# Designing a minibinder against a Bacillales NUDIX hydrolase, one substitution at a time

The target is a NUDIX hydrolase from Bacillales (possibly one domain of the full protein), and the binder is a 94-residue helical minibinder.

Target sequence: MIYTNVRAFIIRETEQGEEVLVQRRIRSDEQQTPIELPGGRLEEFETLLDCLAREIKEETGLELEKVVDPTDRVETVTNEGFKVECMAPFAVYQTIEGPVDSFGVYFKCKAAGKLLEKGDYTDNIKWITRNELAILLKEDKLSFVDKAGVQFFLNKKKRVTD

Starting binder sequence: QDWRQLLWKAPEEDQKAARAVGRKIRRKLGDQPAEEAQAYFAKLAEAGEGGLESPAVRRIVRAMIADREARRERGEPLDDDLSDEDRARRRLAR

Backbone model:
């Protein structure tokens, strides 16, 4: 069974430049866990942005304010009431070899509020710079799920001002 | 027993409530048997938790529990709440 993931590059501007929010999963059997981006499983008939907002809130305590890039979202409904949404995410990812099938989307977004010290199964929630994120990627300290997405994010030009 | 059909046909607020209760049940139970699911659901309903006053939400959640137990009895994969990172680690450890 393949679950669709919705994951977030939560960004903010500081005097040190662009920062991204990262976190760790809480595990009872392991002291050091990979660093990951906030996100989680899309549930049945949940919209992508509802899932994004829910996972951000549950894991970080922040409230989603906006998706940075235009999504061009449309929604259609048939006479039978079948609803479909279609939109452009920041990126799509998929595992192509490994022990699990994983597929998902990233949104680049802004969120505000007070960070939780610990969220649902997460801790070490903190803002890091793009340079710090690049170091984590180079040192292979990221969750396998987020390695490609982070490389994709870092390959893009430094963001245009929102 | 097709809880997905019940779910998408329900009003949006009932869908959100049923999903939230379903998540609570999955997180509480892991792969425990249906008796535990039914007991936990009864506790949530008794407490008036998260939209369980709605008959539509109750019907959807009962159908989710029934589907999970039917799959469990057949030895089929259950819907877990593990992240893909955790599922990968669990499969590698086996």
């Amino acid at each position: 069974m393949i679950y669709t993931n919705v994951r977030a590059f939560i960004i903010r501007e500081t005097e040190q430049g662009e920062e991204v929010l990262v976190q760790r999963r809480i595990r009872s059997d392991e002291q050091q866990t990979p660093i990951e981006l906030p996100g989680g499983r899309l549930e049945e008939f949940e919209t992508l942005l509802d899932c994004l907002a829910r996972e951000i809130k549950e894991e970080t305590g922040l409230e989603l304010e906006k998706v940075v890039d235009p999504t061009d979202r449309v929604e259609t409904v048939t006479n039978e009431g079948f609803k479909v949404e279609c939109m452009a995410p920041f990126a799509v990812y998929q595992t192509i070899e490994g022990p699990v099938d994983s597929f998902g989307v990233y949104f680049k977004c802004k969120a505000a509020g007070k960070l939780l010290e610990k969220g649902d199964y997460t801790d070490n929630i903190k803002w890091i710079t793009r340079n710090e994120l690049a170091i984590l990627l180079k040192e292979d300290k990221l969750s396998f799920v987020d390695k490609a997405g982070v490389q994709f994010f870092l390959n893009k030009k430094k963001r245009v001002t929102d | 027993q097709d809880w997905r059909q019940l779910l998408w046909k329900a009003p949006e607020e009932d869908q959100k409530a049923a999903r939230a209760v379903g998540r609570k049940i999955r997180r509480k139970l892991g792969d425990q048997p249906a008796e535990e699911a039914q007991a936990y659901f009864a506790k949530l309903a008794e407490a008036g938790e998260g939209g369980l006053e709605s008959p539509a939400v109750r019907r959807i959640v009962r159908a989710m529990i029934a589907d999970r137990e039917a799959r469990r009895e057949r030895g089929e994969p259950l819907d877990d709440d593990l992240s893909d990172e955790d599922r990968a680690r669990r499969r590698l450890a086996r």

These structures, contacts and binding effects all come from computation; nobody has measured them.

The site has three characters. One side is acidic, with target E43, E44, E46, D50, E55 and E58. Binder helices 1 and 2 lie here: W3, L7 and W8 supply bulk around E44, F45 and F82, while R4, K16, R19, R23, R26 and R27 supply positive charge. Next comes a basic patch, target R25, R27 and R41, near binder D79, D80 and D86. Last is a greasier stretch, target P99, V100, F144 and V145, covered by binder helix 5, including A88, R91 and L92.

Each step is compared with the parent sequence, the best design so far. A substitution set predicted to do better becomes the new parent; otherwise the parent stays as it was.

## Q15→R + A88→K

Once Q15→R and A88→K are made, the binder is predicted to grip the target more tightly than the parent sequence does, so both are carried forward. Q15, on helix 2, only grazes target F45, and R15 has no lasting contact at all. On helix 5, A88 touches target V100 and F144; K88 keeps F144 but gives up V100. Nearby, D80 now packs on target Y3 and D84 on F144, while D79 and E85 lose hydrogen bonds to Y3 and S143. Lysine's longer chain may suit the edge of F144, but the mixed contacts don't fully explain the gain, and the pair can't be separated.

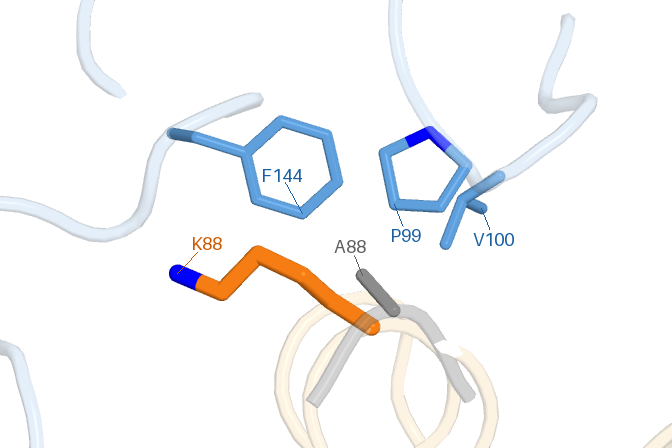
Close-up of A88→K, with the old side chain in gray, the new one in orange and target residues P99, V100 and F144 in blue. Each close-up shows one of several predicted models, with close polar atoms joined by dashes; only those that persist from model to model count as bonds in the text.

## W3→Y + L78→T

The predicted outcome of W3→Y + L78→T for engagement of the target is a large loss. W3, on helix 1, packs on target E44. Y3 still packs there and adds a hydrogen bond to the same residue, which looks fine on paper. L78 sits in a loop and touches nothing on the target, either before or after. The one recorded casualty is binder R4, which no longer packs on E44. That is thin evidence for so big a drop, so the contacts leave it largely unexplained.

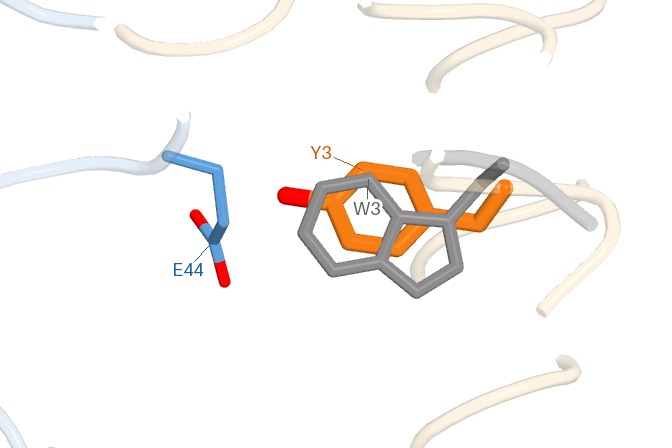
Close-up of W3→Y beside target E44.

## S83→D + E85→D

The S83→D + E85→D variant is a drop, predicted to bind the target worse. S83, in the loop before helix 5, packs on target R25, and D83 adds a salt bridge to it. E85, at the start of helix 5, packs on target P34, S143 and F144 and hydrogen-bonds to the backbone of F144. D85 keeps F144 and bonds to S143, but loses P34 and the backbone bond, and it sits near target E36, a like charge. A plausible reading is that the shorter acid at 85 costs more than the new charge pair at 83 returns.

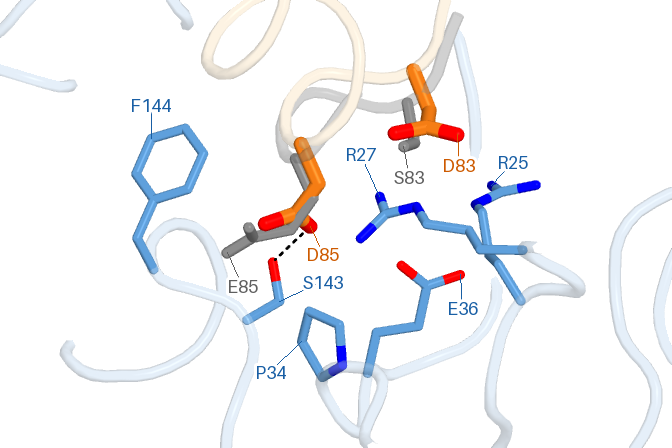
Close-up of S83→D and E85→D, with target residues R25, R27, P34, E36, S143 and F144.

## S83→A + R91→Q

Predicted affinity class for S83→A + R91→Q: badly compromised. A83 still packs on target R25, so little changes there. R91, on helix 5, does much more in the parent: it packs on target P99, hydrogen-bonds to that residue's backbone and forms a salt bridge with D101. Q91 holds none of these. The whole binder also shifts, and D84 loses its contacts with S102, F144 and V145. Glutamine is neutral and cannot replace the charge pair with D101, which probably contributes to the loss.

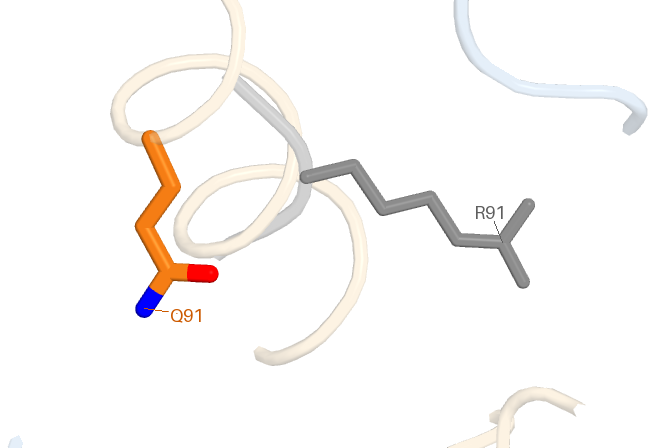
Close-up of R91→Q, with the old binder laid onto the new pose and no target residue close enough to be drawn.

## Y40→L + K88→A

Once Y40→L and K88→A are made, the binder is predicted to grip the target far more loosely than the parent sequence does. Y40, on helix 3, has no lasting target contact, and neither does L40. K88→A undoes an earlier substitution: A88 regains target V100 and keeps F144. Even so, R4 stops packing on E44, D80 on Y3 and D84 on V145. The loss fits with lysine being useful at 88, though not through contact count, and Y40→L could share the blame.

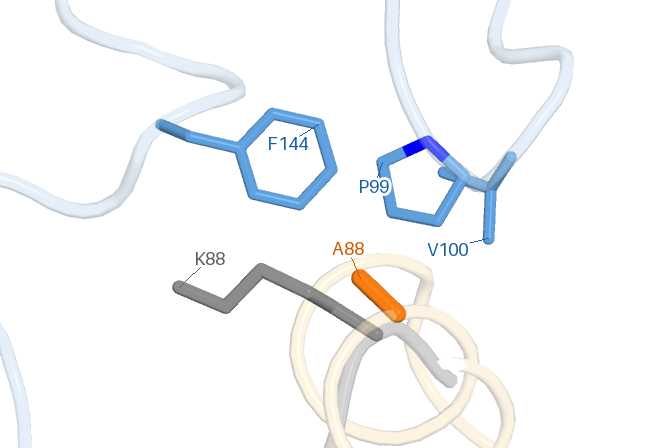
Close-up of K88→A, with target residues P99, V100 and F144.

## E46→R + R62→Q

The predicted outcome of E46→R + R62→Q for engagement of the target is no real change. These are binder E46 on helix 3 (not the target's own E46) and binder R62 on helix 4. Neither position touches the target before or after, so it makes sense that swapping their charges matters little. K88 picks up packing on target P99, with no visible benefit. The parent stays.

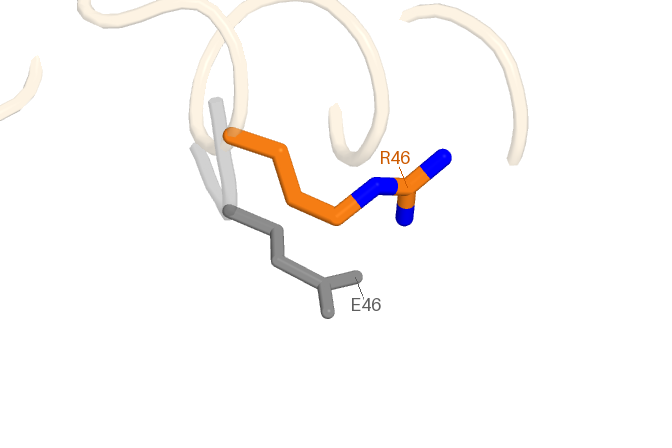
Close-up of binder E46→R, with no target residue close enough to be drawn.

## W3→R + L7→H

The W3→R + L7→H variant is a drop, predicted to bind the target far worse. In the parent, W3 packs on target E44, and L7, one helical turn along, packs on E44 and F45. With both replaced, the model no longer settles on a reliable placement, so there are no new contacts to interpret. An arginine near E44 sounds attractive on charge grounds, but this pair also removes two hydrophobic side chains from helix 1, a likely reason for the failure.

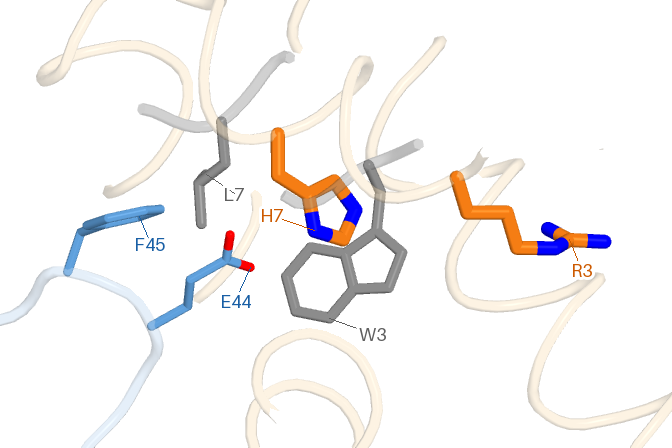
Close-up of W3→R and L7→H, with target residues E44 and F45.

## R87→Y + R91→Y

Predicted affinity class for R87→Y + R91→Y: severely compromised. R87 packs on target Y3 and V100, hydrogen-bonds to the backbone of D101 and forms a salt bridge with it; Y87 only brushes V100. R91 has its backbone bond and packing at P99 plus its own salt bridge to D101; Y91 has no lasting contact. Tyrosine carries no positive charge, so both charge pairs with D101 vanish together, which probably matters. D80 gains a backbone hydrogen bond to R41, evidently not enough to compensate.

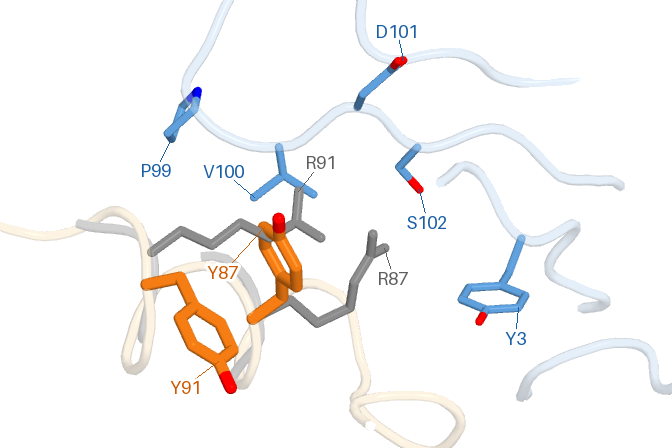
Close-up of R87→Y and R91→Y, with target residues Y3, P99, V100, D101 and S102.

## P77→A + E85→R

Once P77→A and E85→R are made, the binder is predicted to grip the target far more loosely than the parent sequence does. P77 is a loop residue with no target contact in either version. E85 loses its packing on S143 and F144 and its bond to the F144 backbone; R85 merely skims target R25, R27, P34 and E36. Putting a positive charge near two target arginines is likely unfavorable. S83, D84 and R87 each lose packing as well.

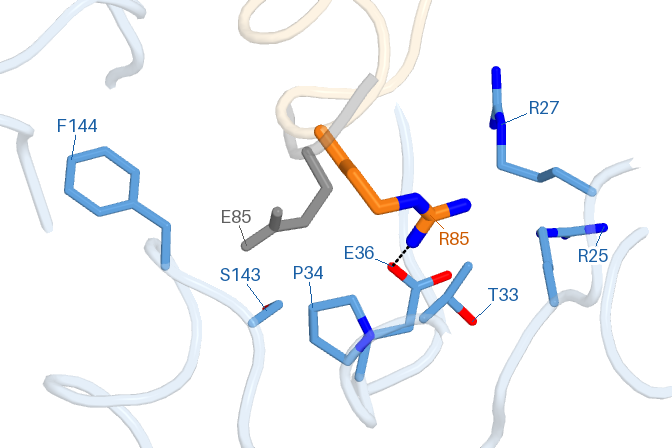
Close-up of E85→R, with target residues R25, R27, T33, P34, E36, S143 and F144.

## R23→M + D86→E

The predicted outcome of R23→M + D86→E for engagement of the target is a loss. R23, on helix 2, packs on target E43 and R54 and forms salt bridges with E43 and E58. M23 keeps the packing but loses both salt bridges. On helix 5, D86 only grazes target R27, while E86 forms a salt bridge with it. The likeliest reading is that uncharged methionine wastes an acidic patch, and that the new pair at 86 doesn't make up for it.

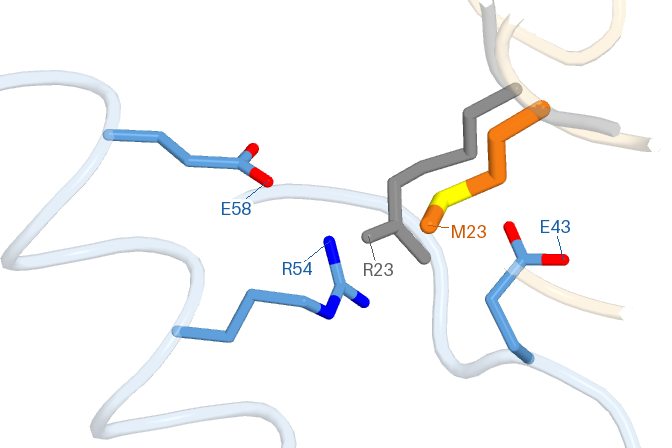
Close-up of R23→M, with target residues E43, R54 and E58.

## R71→F + R91→K

The R71→F + R91→K variant is a drop, predicted to bind the target far worse. R71, on helix 4, hydrogen-bonds to target Y3, and R91 holds P99 and D101. With both changed, no dependable pose emerges. Lysine keeps the positive charge at 91, so charge alone may not be enough there, but R71→F changes at the same time and could equally be responsible.

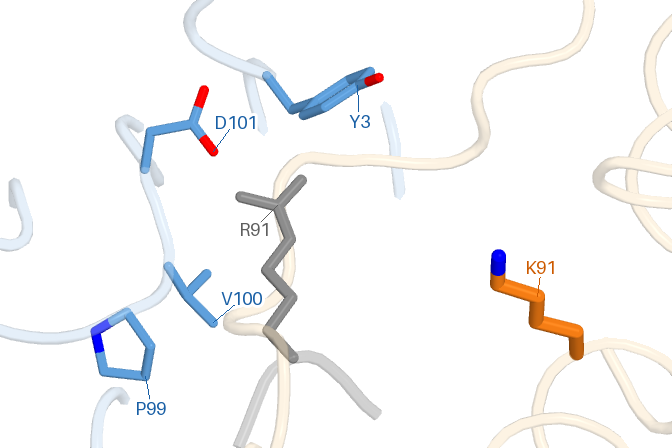
Close-up of R91→K, with the variant laid onto the earlier design's pose and target residues Y3, P99, V100 and D101.

## E12→V + R71→S

Predicted affinity class for E12→V + R71→S: essentially unaltered. E12, on helix 2, sits near target D50, a like charge; V12 removes that clash but makes no contact of its own. S71 loses the hydrogen bond to target Y3. Elsewhere, D79 gains a salt bridge to R41 while R87 loses one to D101. Small gains and losses may simply cancel. The parent stays.

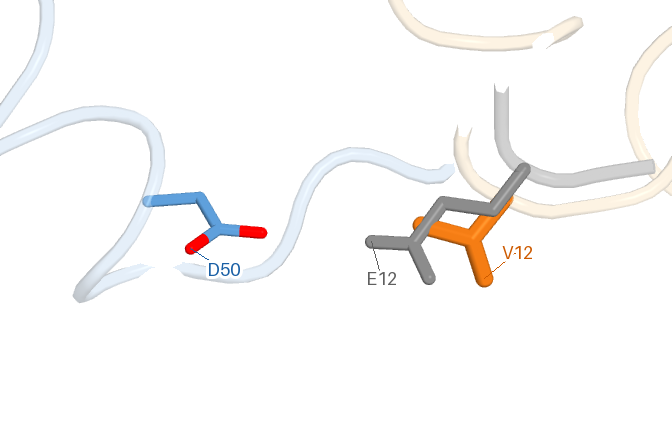
Close-up of E12→V beside target D50.

## R23→Y + L92→D

Once R23→Y and L92→D are made, the binder is predicted to grip the target far more loosely than the parent sequence does. R23 brings the salt bridges to target E43 and E58, and L92, near the end of helix 5, packs on P99. The variant has no trustworthy pose. Tyrosine cannot supply the lost positive charge, and aspartate is a poor substitute for a greasy leucine against proline; either could contribute.

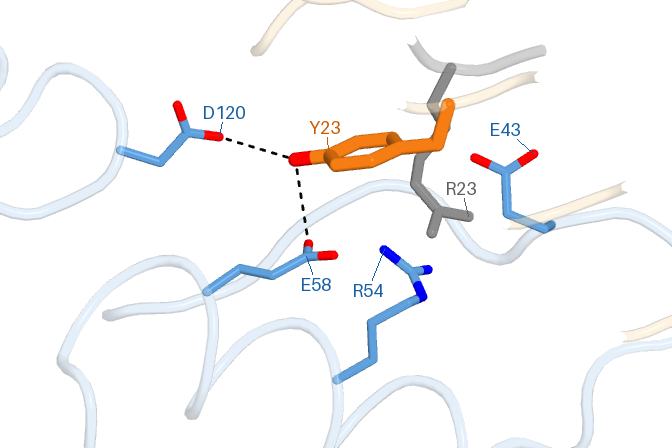
Close-up of R23→Y, with target residues E43, R54, E58 and D120.

## L7→K + D79→A

The predicted outcome of L7→K + D79→A for engagement of the target is a large loss. L7 packs on target E44 and F45, while D79 only just reaches Y3. Again the model finds no convincing placement. Since D79 contributes little, losing the hydrophobic side chain beside F45 is the more likely problem, though the pair leaves that unproven.

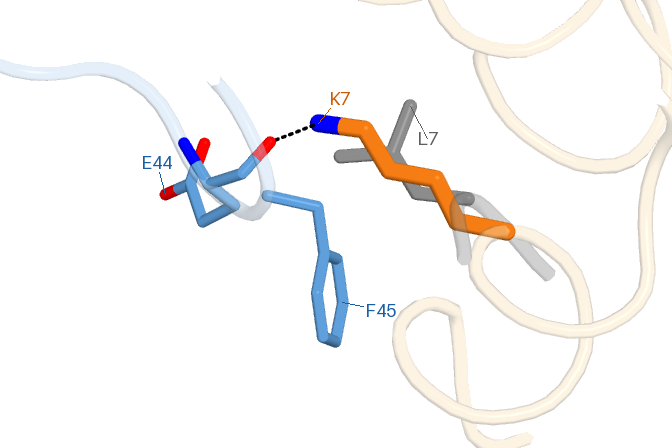
Close-up of L7→K, with target residues E44 and F45.

## R4→Q + R91→S

The R4→Q + R91→S variant is a drop, predicted to bind the target worse. R4, on helix 1, packs on target E44 and forms a salt bridge with it; Q4 only skims E44 and F45. S91 keeps a faint touch on P99 and loses D101, and R87 loses its salt bridge to D101 too. Both replacements are shorter and neutral, so lost charge pairing at both ends of the interface is a reasonable explanation.

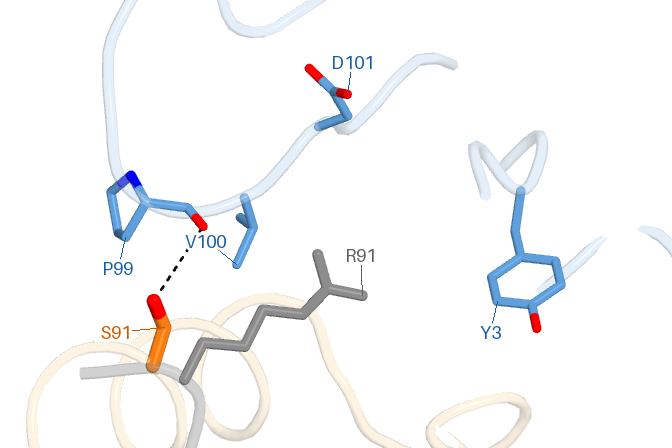
Close-up of R91→S, with target residues Y3, P99, V100 and D101.

## A56→L + D84→F

Predicted affinity class for A56→L + D84→F: improved, and both join the parent. A56, on helix 4, touches nothing on the target, and neither does L56. D84 packs on target V100, F144 and V145 and hydrogen-bonds to S102. F84 gives up V100 and S102, keeps F144 and V145, and adds R7. An aromatic ring probably suits this greasy spot better than a charged acid. R27 and D81 also gain salt bridges, to E55 and R41, while E85 loses its bond to the F144 backbone. Any share owed to A56→L is unknown.

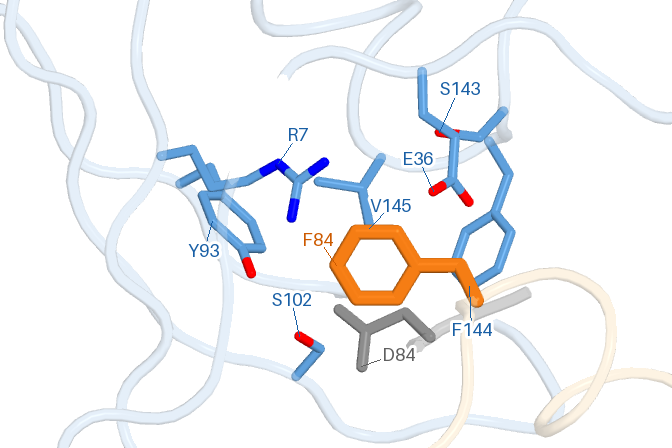
Close-up of D84→F, with target residues R7, E36, Y93, S102, S143, F144 and V145.

## K88→F

Once K88→F is made, the binder is predicted to grip the target more loosely than the parent sequence does. This one is a single substitution, so the effect belongs to it. K88 packs on target F144; F88 turns to P99 and V100 instead. Its neighbor F84 gains V100 and S102 but loses R7. More hydrophobic contact does not help here, and the contacts don't say why; disturbing F84 is one possibility.

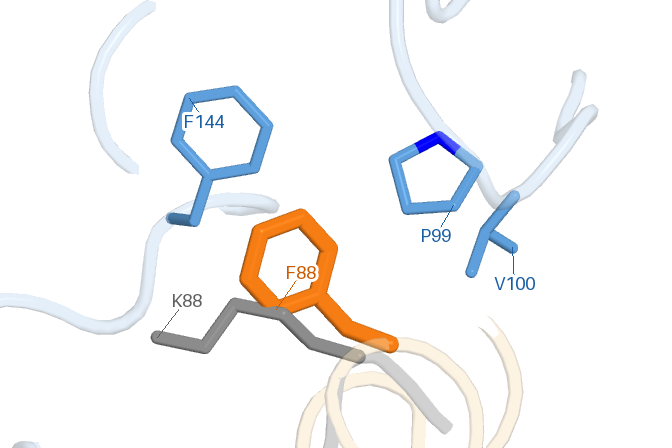
Close-up of K88→F, with target residues P99, V100 and F144.

## W3→Y

The predicted outcome of W3→Y for engagement of the target is an improvement, and it is carried forward. Y3 still packs on target E44, as W3 does, and adds a hydrogen bond to it. Tyrosine's polar hydroxyl beside an acid is a sensible reason. Yet the same bond appears when W3→Y is paired with L78→T, and that variant does far worse. Either L78→T is harmful or the changed parent matters; the contacts can't decide.

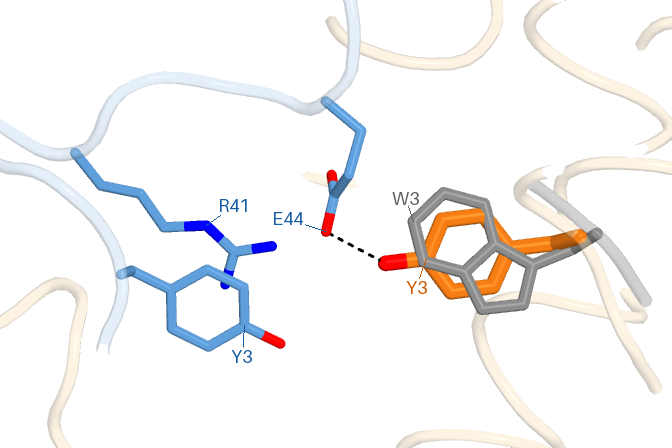
Close-up of W3→Y, with target residues Y3, R41 and E44.

## The final design

The best design carries W3→Y, Q15→R, A56→L, D84→F and A88→K, and is predicted to bind far better than the starting sequence.

Final binder sequence: QDYRQLLWKAPEEDRKAARAVGRKIRRKLGDQPAEEAQAYFAKLAEAGEGGLESPLVRRIVRAMIADREARRERGEPLDDDLSFEDRKRRRLAR

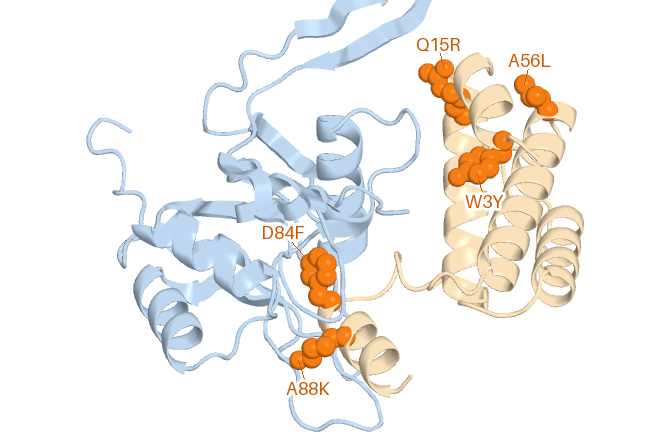
The whole final complex, with the target in pale blue, the binder in pale orange and the side chains that differ from the start as orange spheres.

## What this target wants from a binder

The predictions favor matching each part of the site in kind. Against the acidic side, keep arginines at binder positions 4 and 23: every neutral replacement tried there does worse, though always alongside a second change. On helix 1, keep leucine at 7, since histidine and lysine both accompany large losses, and use tyrosine at 3, which can pack on target E44 and hydrogen-bond to it.

On helix 5, R91 looks like an anchor, reaching both P99 and D101. Glutamine, tyrosine, lysine and serine all accompany losses there, again never tested alone. Glutamate at 85 looks better than aspartate or arginine, with the same caution. Position 84 favors an aromatic side chain against F144 and V145, while 88 favors lysine over phenylalanine and probably over alanine.

Avoid stripping positive charge from the acidic side, placing it near target R25 and R27, or assuming that more grease always helps. Positions without target contact, such as 46 and 62, appear tolerant, but L78 is a reminder that no contact doesn't guarantee no effect.